User: The target is a putative pre-16S rRNA nuclease from the Microgenomates group: MKQYLCIDYGTVRVGTAMNIETFAEPLAVFPTDRATENIQALIQTRKVDVVLIGIPDGRIAEQARMFLSTLQSFSYTHPVKWVEVDESLSSVEAHRMKKMKRGDKKIDAIAAALLLQEYLDTLPKD
The starting design is a 72-residue minibinder: HLSPEEERRARNRKRVKILFKQMAATLRMIALLKKVRSESSSGSNRENLKELIEAQKRRYIGYAEEAASLMQ

Co-folded model of the target and the binder:
Amino acid sequence: MKQYLCIDYGTVRVGTAMNIETFAEPLAVFPTDRATENIQALIQTRKVDVVLIGIPDGRIAEQARMFLSTLQSFSYTHPVKWVEVDESLSSVEAHRMKKMKRGDKKIDAIAAALLLQEYLDTLPKD
Amino acid sequence: HLSPEEERRARNRKRVKILFKQMAATLRMIALLKKVRSESSSGSNRENLKELIEAQKRRYIGYAEEAASLMQ
């Protein structure tokens, strides 16, 4: 099974999740202004094969794509595939997480895990 | 050396192991959602988290039903 990293981009915090086999687990949450460095390190040290990023609707989409472009500009010792996920295609569960007030940082990582799980569920079963 | 029936049983055992791991992961997510819900003072967040917990329970049941069917 390939290693997937899912990024839930926000203007204040960025949530992350990774797969264990076919299921998604919340991973870490970073302040957005320090997230590119930390996520670059995750991609490198965890040998991430596929990076997913949820692209929100509206005004934040450009910021999320700029964030993605910065991550793509780094050099990695292994191939990385980049996938944009349209959040309008997300499950009711992932959408529900997006509406919640974000007082607990765990909510950001849970949101990334729900988005990742939805993506993993679309992959062919072996 | 393996017959078609033996190959099917071996595939089923492998799938059942994966399903048990998926069930365990679902229980961990339910526990995490319950913890976050217990700490939330927002009525709308608490209702959203309740619905997420129920969705995870449905996933768990689906995995368990598939595992049971493969173990027959």
Where do they meet?

Advisor: The binder's first helix runs from the target's strand around Phe23 to its helical residues Lys106, Ile107 and Ile110. The second helix lies along target Glu93, Arg96, Met97 and Met100, and reaches Gln117 and Asp121. All structures and effects here are computed, not measured: each outcome comes from comparing predicted interfaces.

User: What happens with Arg28 to Thr and Leu33 to Ala, in the binder's first helix?

Advisor: Predicted affinity decreases sharply, and the mutant cannot be placed reliably. Arg28 forms a salt bridge with target Glu25, and Leu33 rests against target Ile110. The shorter replacements probably reach neither, though either loss could dominate.

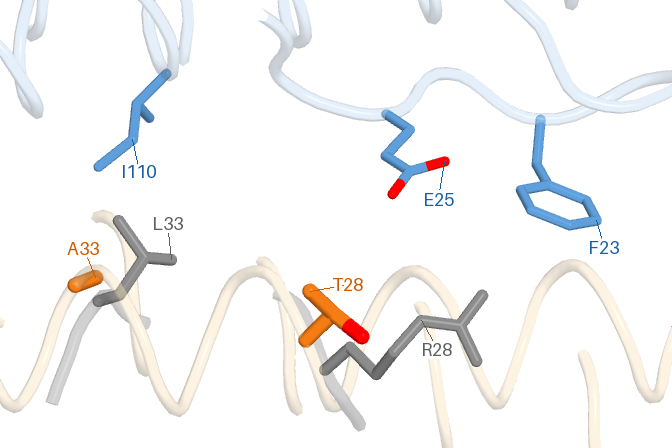
Arg28 to Thr and Leu33 to Ala near target Phe23, Glu25 and Ile110, with old side chains gray, new ones orange and target residues blue. These views use one predicted model apiece and draw its polar contacts as dashes; the text follows the consensus of the predictions, so the two can differ.

User: And Ile18 to Val with Ala25 to Leu, in the same helix?

Advisor: Computed binding goes down. Ile18 grazes target Glu21 and Thr22, valine only Glu21. Leu25 keeps alanine's contact with target Phe23 and adds Ile20, so the contacts offer no clear explanation.

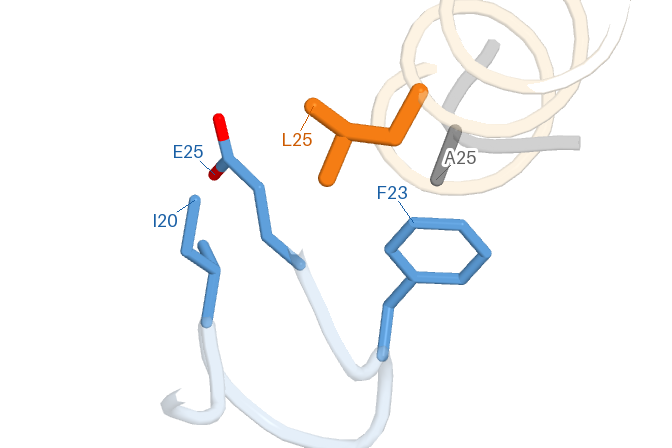
Ala25 to Leu beside target Ile20, Phe23 and Glu25.

User: What about Gln22 to Asn and Lys35 to Glu in the first helix, with Ser42 to Asp in the loop?

Advisor: This mutant is predicted to boost binding and becomes the best design so far. Glu35 and Asp42, replacing residues with little contact, form salt bridges with target Lys106 and Lys101. Asn22 keeps the hydrogen bond to target Thr22 but leaves Phe23, which binder Thr26 now meets. Acids plausibly suit these lysines, though no change is tested alone.

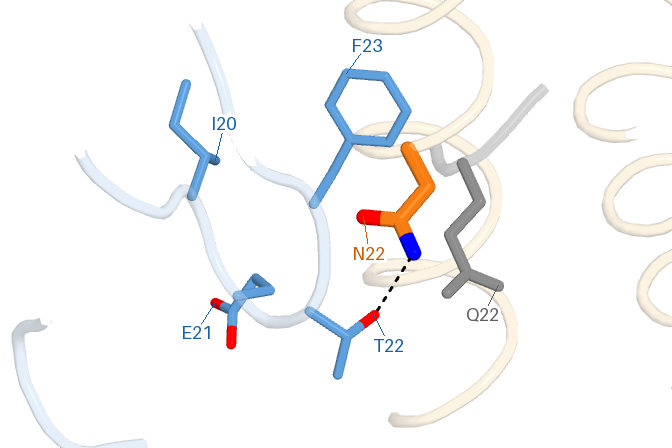
Gln22 to Asn beside target Ile20, Glu21, Thr22 and Phe23.

User: On that design, what do Thr26 to Tyr, Asp42 to Gln and, in the second helix, Leu52 to Ile do?

Advisor: The predicted effect is strongly negative. Tyr26 trades target Phe23 for a hydrogen bond to Asp121, and neutral Gln42 loses the salt bridge to target Lys101. Leu52 nestles among target Glu93, Arg96, Met97 and Leu114, whereas isoleucine keeps only Arg96 and Met97.

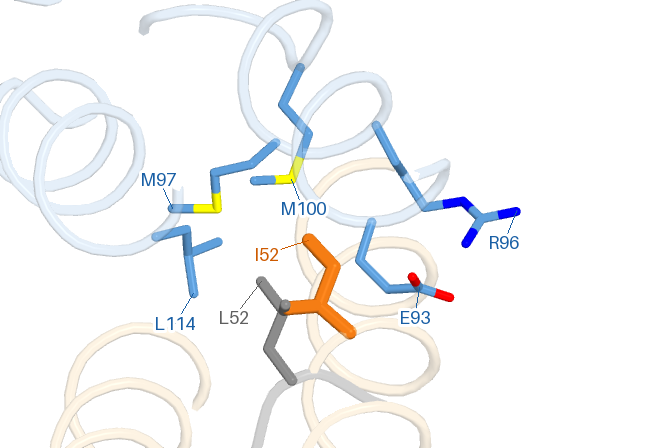
Leu52 to Ile among target Glu93, Arg96, Met97, Met100 and Leu114.

User: How does Asn45 to Trp, early in the second helix, fare?

Advisor: Predicted affinity is essentially unchanged, so the change is not kept. Tryptophan stays against target Met100 and reaches Ile107, but asparagine's hydrogen bond to the target Lys101 backbone goes, as does binder Asp42's salt bridge. Hydrophobic gains may offset polar losses.

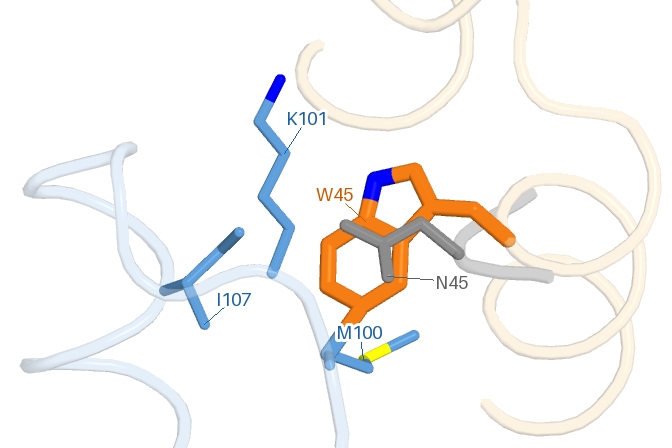
Asn45 to Trp near target Met100, Lys101 and Ile107.

User: Consider Leu32 to Val in the first helix, with Asn48 to Ala and Leu52 to Gly in the second.

Advisor: The calculation strongly disfavors this and finds no dependable arrangement. Leu32 covers target Pro26 and Ile110, Asn48 lies against target Arg96 and Met100, and Leu52 sits among its four partners. Shrinking them all probably hollows out the interface, and glycine can also destabilize a helix.

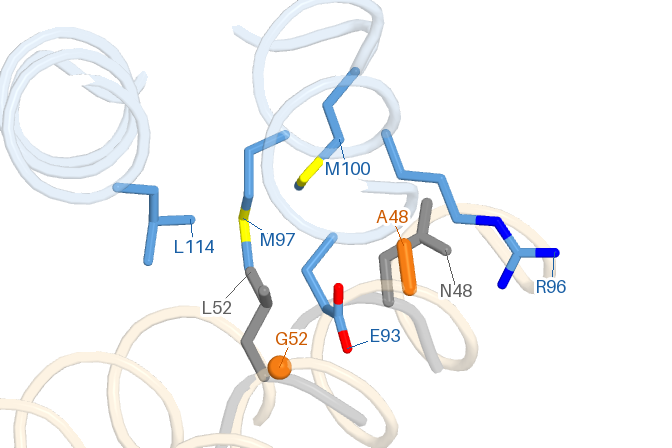
Leu52 to Gly and Asn48 to Ala near target Glu93, Arg96, Met97, Met100 and Leu114.

User: What about Glu39 to Pro, late in the first helix?

Advisor: It is predicted to diminish binding. Glu39 sits near the like-charged target Asp104 but forms a salt bridge with Lys106. Proline has no lasting contact, and binder Glu35 also loses Lys106, while Leu32 leaves target Ile110. Proline may distort the helix as well as removing a useful charge.

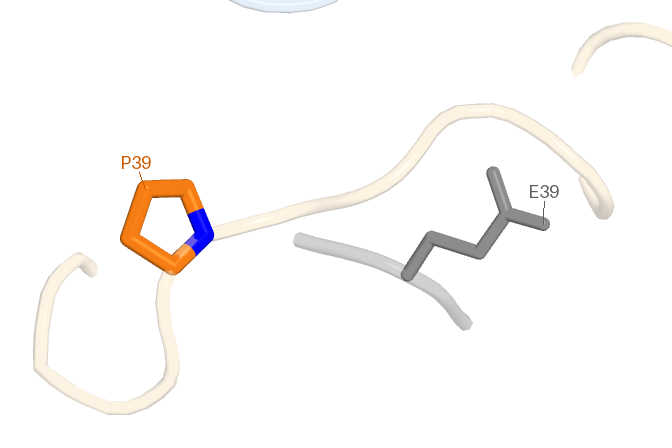
Glu39 to Pro, with the old binder laid onto the new pose and no target residue close enough to draw.

User: And Leu32 to Ile with Leu49 to Lys, one in each helix?

Advisor: Computed binding goes down steeply. Ile32 keeps target Ile110 but loses Pro26, and Lys49 only brushes target Met100, which leucine lies against. The salt bridges to target Lys106 vanish too. Both leucines' shape and greasiness may matter.

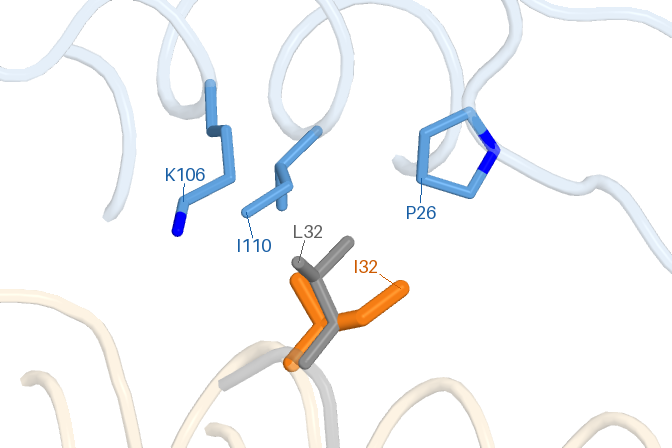
Leu32 to Ile near target Pro26, Lys106 and Ile110.

User: What if Asn22 goes to Arg and, in the second helix, Ala55 to Arg?

Advisor: Predicted affinity decreases greatly. Arg22 swaps the hydrogen bond to target Thr22 for a salt bridge with Asp121, and Arg55 adds one with target Glu93, which alanine simply touches. However, binder Ile18, Thr26 and Leu32 lose target Glu21, Phe23 and Pro26, suggesting that the long side chains displace the first helix.

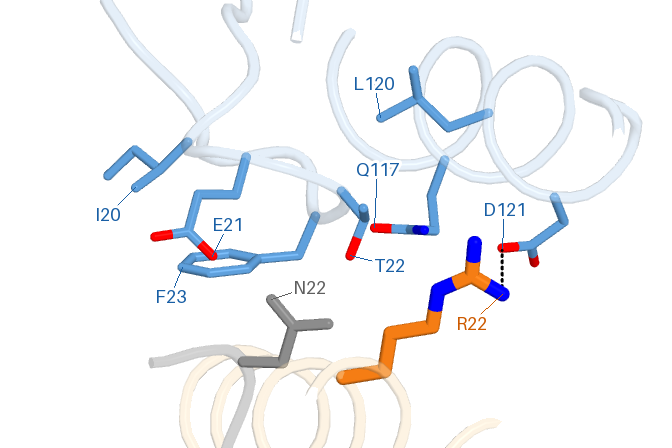
Asn22 to Arg near target Thr22, Phe23, Gln117 and Asp121.

User: How about Arg59 to Lys, in the second helix?

Advisor: The predicted effect is negative. Lysine retains the salt bridge with target Asp121 but loses arginine's contacts with Phe23 and Gln117. The broad, flat end of arginine seems to supply packing as well as charge.

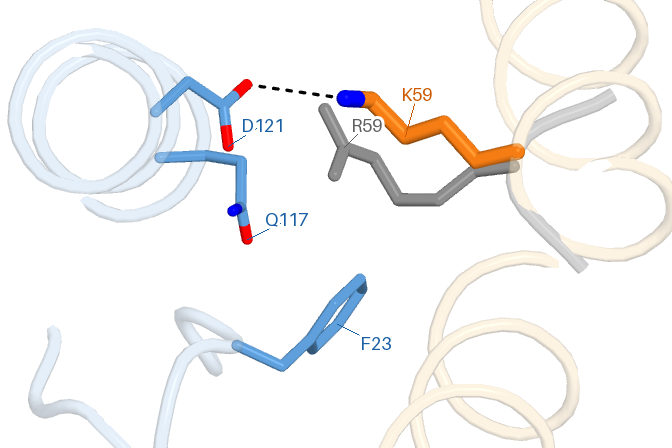
Arg59 to Lys beside target Phe23, Gln117 and Asp121.

User: And Glu65 to Arg, farther along that helix?

Advisor: Computed binding goes up, making this the best design so far. Neither residue keeps in contact with the target. Binder Lys21 settles closer against target Glu21, but the contacts do not really explain the gain.

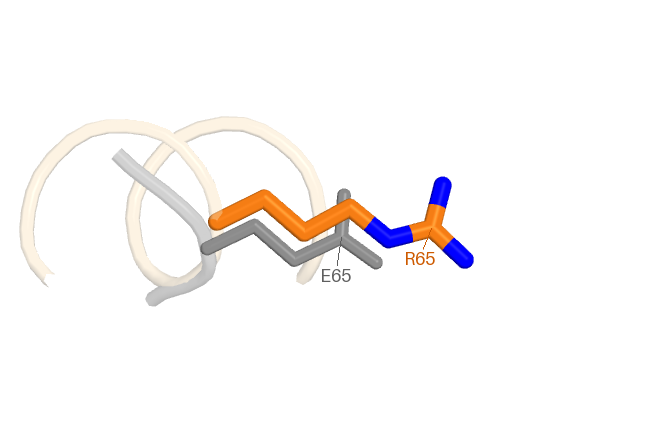
Glu65 to Arg, with no target residue close enough to draw.

User: With Arg65 in place, what of Arg15 to Phe in the first helix, Asp42 to Met and Leu52 to Ile?

Advisor: Together they are predicted to diminish binding greatly. Phe15 removes a positive charge near target Lys125 and skims Asp126. Met42 gives up the salt bridge to target Lys101, and Ile52 loses target Glu93 and Arg96. Both mutants with Ile52 also lack Asp42, so those effects cannot be separated.

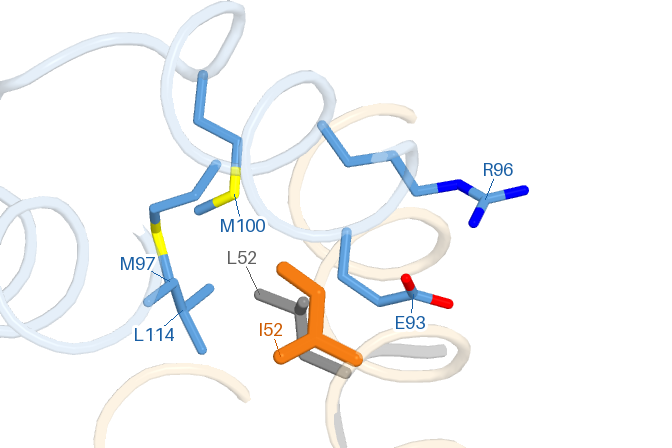
Leu52 to Ile beside target Glu93, Arg96, Met97, Met100 and Leu114.

User: What about Val36 to Arg in the first helix and Glu51 to Tyr in the second?

Advisor: The pair is disfavored by the calculation. Arg36 keeps valine's contacts with target Lys106 and Ile107 and pairs with Asp104, but it brings positive charge near Lys106, which loses its bridge to binder Glu35. That may outweigh Tyr51 extending from target Arg96 to Val92 and Glu93.

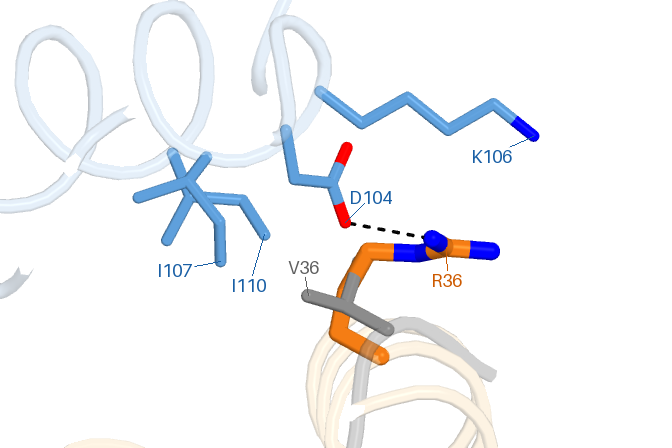
Val36 to Arg near target Asp104, Lys106, Ile107 and Ile110.

User: What happens when Glu39 to Pro and Arg59 to Lys are combined?

Advisor: Predicted affinity decreases markedly. Pro39 again loses target Lys106, and Lys59 now only grazes target Glu93, Gln117 and Asp121, without a salt bridge. Binder Asn22 and Met29 also leave target Phe23. The two individually unfavorable changes appear to compound.

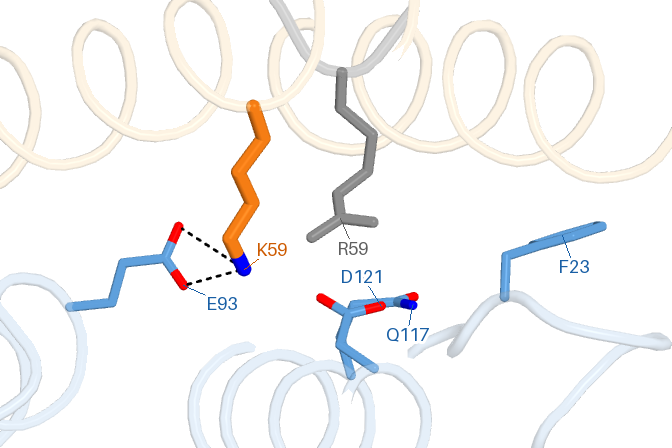
Arg59 to Lys near target Phe23, Glu93, Gln117 and Asp121.

User: And Asn22 to Ser with Tyr63 to Leu, in the second helix?

Advisor: Computed binding goes down. Serine loses the hydrogen bond to target Thr22, and Leu63 lacks tyrosine's contact with target Phe23. Binder Thr26 and Met29 lose that ring too, so the smaller residues probably loosen the cluster around it.

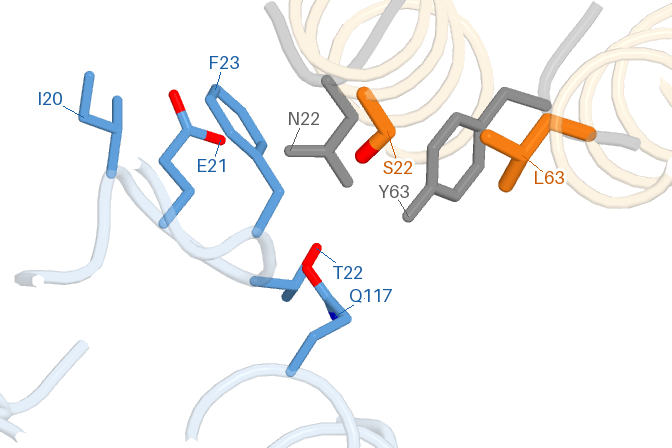
Asn22 to Ser and Tyr63 to Leu near target Glu21, Thr22, Phe23 and Gln117.

User: How do Glu35 to Tyr and Asn48 to Leu fare?

Advisor: Their predicted effect is negative. Tyr35 leans on target Lys106 without a salt bridge. Leu48 still meets target Arg96 and Met100 but cannot hydrogen bond to the arginine. Binder Glu51 gains a bridge to Arg96, while Asp42 loses target Lys101. Polar partners seem to suit these basic residues better.

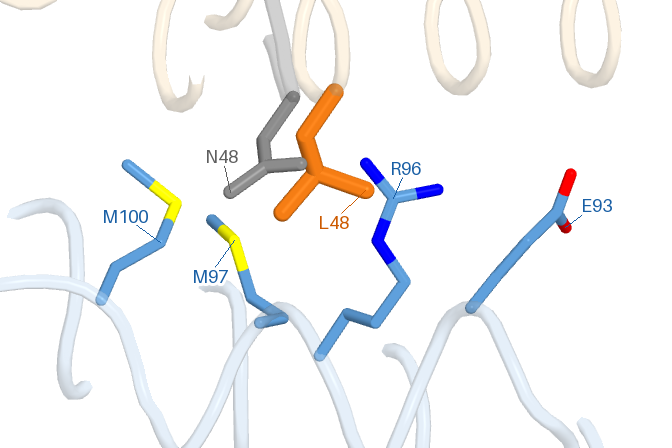
Asn48 to Leu near target Glu93, Arg96, Met97 and Met100.

User: What about Ser44 to Glu, at the start of the second helix?

Advisor: Computed binding stays about level, and the change is dropped. Neither side chain holds a contact with the target, so the added acid apparently finds no partner.

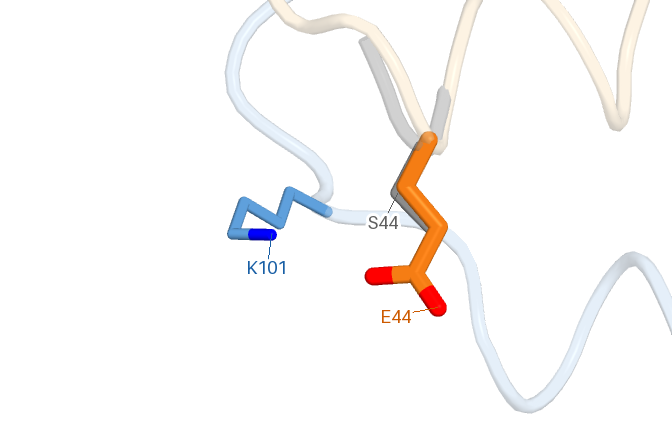
Ser44 to Glu, with target Lys101 drawn.

User: And Arg15 to Gln with Ala24 to Pro, both in the first helix?

Advisor: Predicted affinity increases, and this becomes the best design so far. Neither new residue maintains target contact, but losing Arg15 may relieve repulsion from target Lys125, which now pairs with binder Glu66. Binder Asn22 adds a hydrogen bond to the target Thr22 backbone. Phe15 also removed that charge, in a disfavored mutant with other changes, so the explanation is tentative and proline's part unclear.

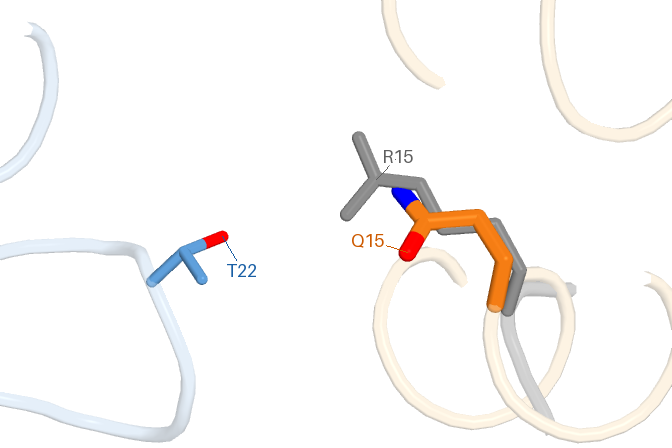
Arg15 to Gln, with target Thr22 drawn.

User: From there, what do Ile18 to Trp, Met29 to Glu and Asn45 to Glu do?

Advisor: They are strongly disfavored by the calculation, which yields no trustworthy complex. Ile18 touches target Glu21, first-helix Met29 covers target Phe23 and Pro26, and Asn45 holds target Met100 and Lys101. Burying an acid at position 29 is a plausible cause, but it is not isolated.

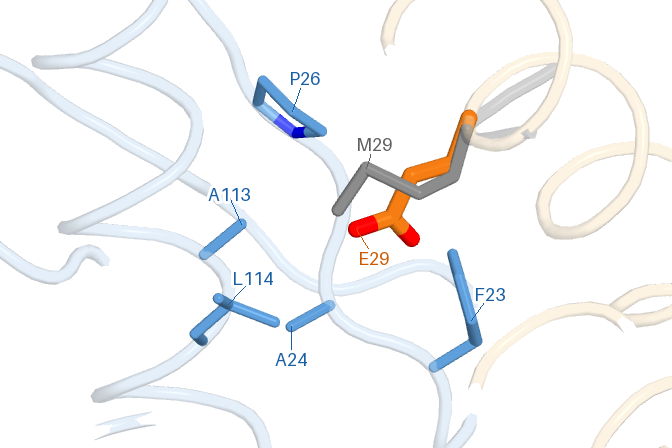
Met29 to Glu, laid onto the earlier design's pose, near target Phe23, Ala24, Pro26, Ala113 and Leu114.

User: Which design is best overall?

Advisor: The one carrying Gln15, Asn22, Pro24, Glu35, Asp42 and Arg65. Its interface is modelled with confidence, and its predicted binding is far better than the starting design's. Its sequence is: HLSPEEERRARNRKQVKILFKNMPATLRMIALLKEVRSESSDGSNRENLKELIEAQKRRYIGYAREAASLMQ

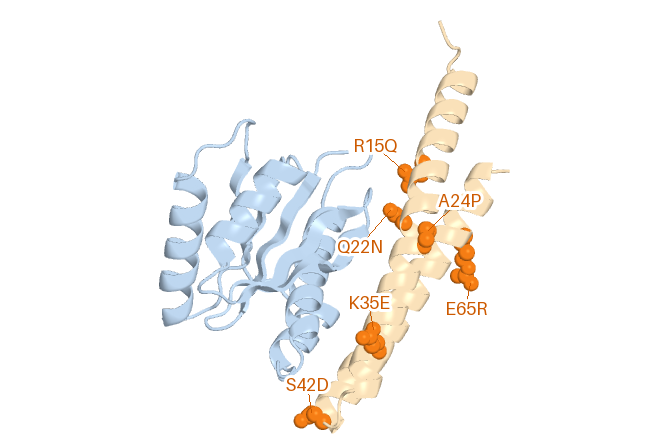
The whole final complex, with the target pale blue, the binder pale orange and side chains that differ from the start as orange spheres.

User: What does this target want from a binder?

Advisor: The predictions favor a hydrophobic middle: binder Met29, Leu32, Leu33 and Val36 over target Phe23, Pro26, Ile107 and Ile110, with Leu49 and Leu52 against target Met100, Met97 and Leu114. Binder Tyr63 helps enclose target Phe23, as does Arg59, which also pairs with target Asp121 and is preferred to lysine.

Around that middle, they favor complementary polar groups: acids at binder positions 35, 39 and 42 for target Lys106 and Lys101, Glu66 for target Lys125, Arg28 for target Glu25, and Asn22 for target Thr22. Binder positions 44 and 45 tolerate the changes tried alone.

They disfavor proline at 39 and mutants that shrink, reshape or charge the central hydrophobic residues, although that evidence comes from combined changes. New salt bridges that come at the expense of existing contacts are also best avoided.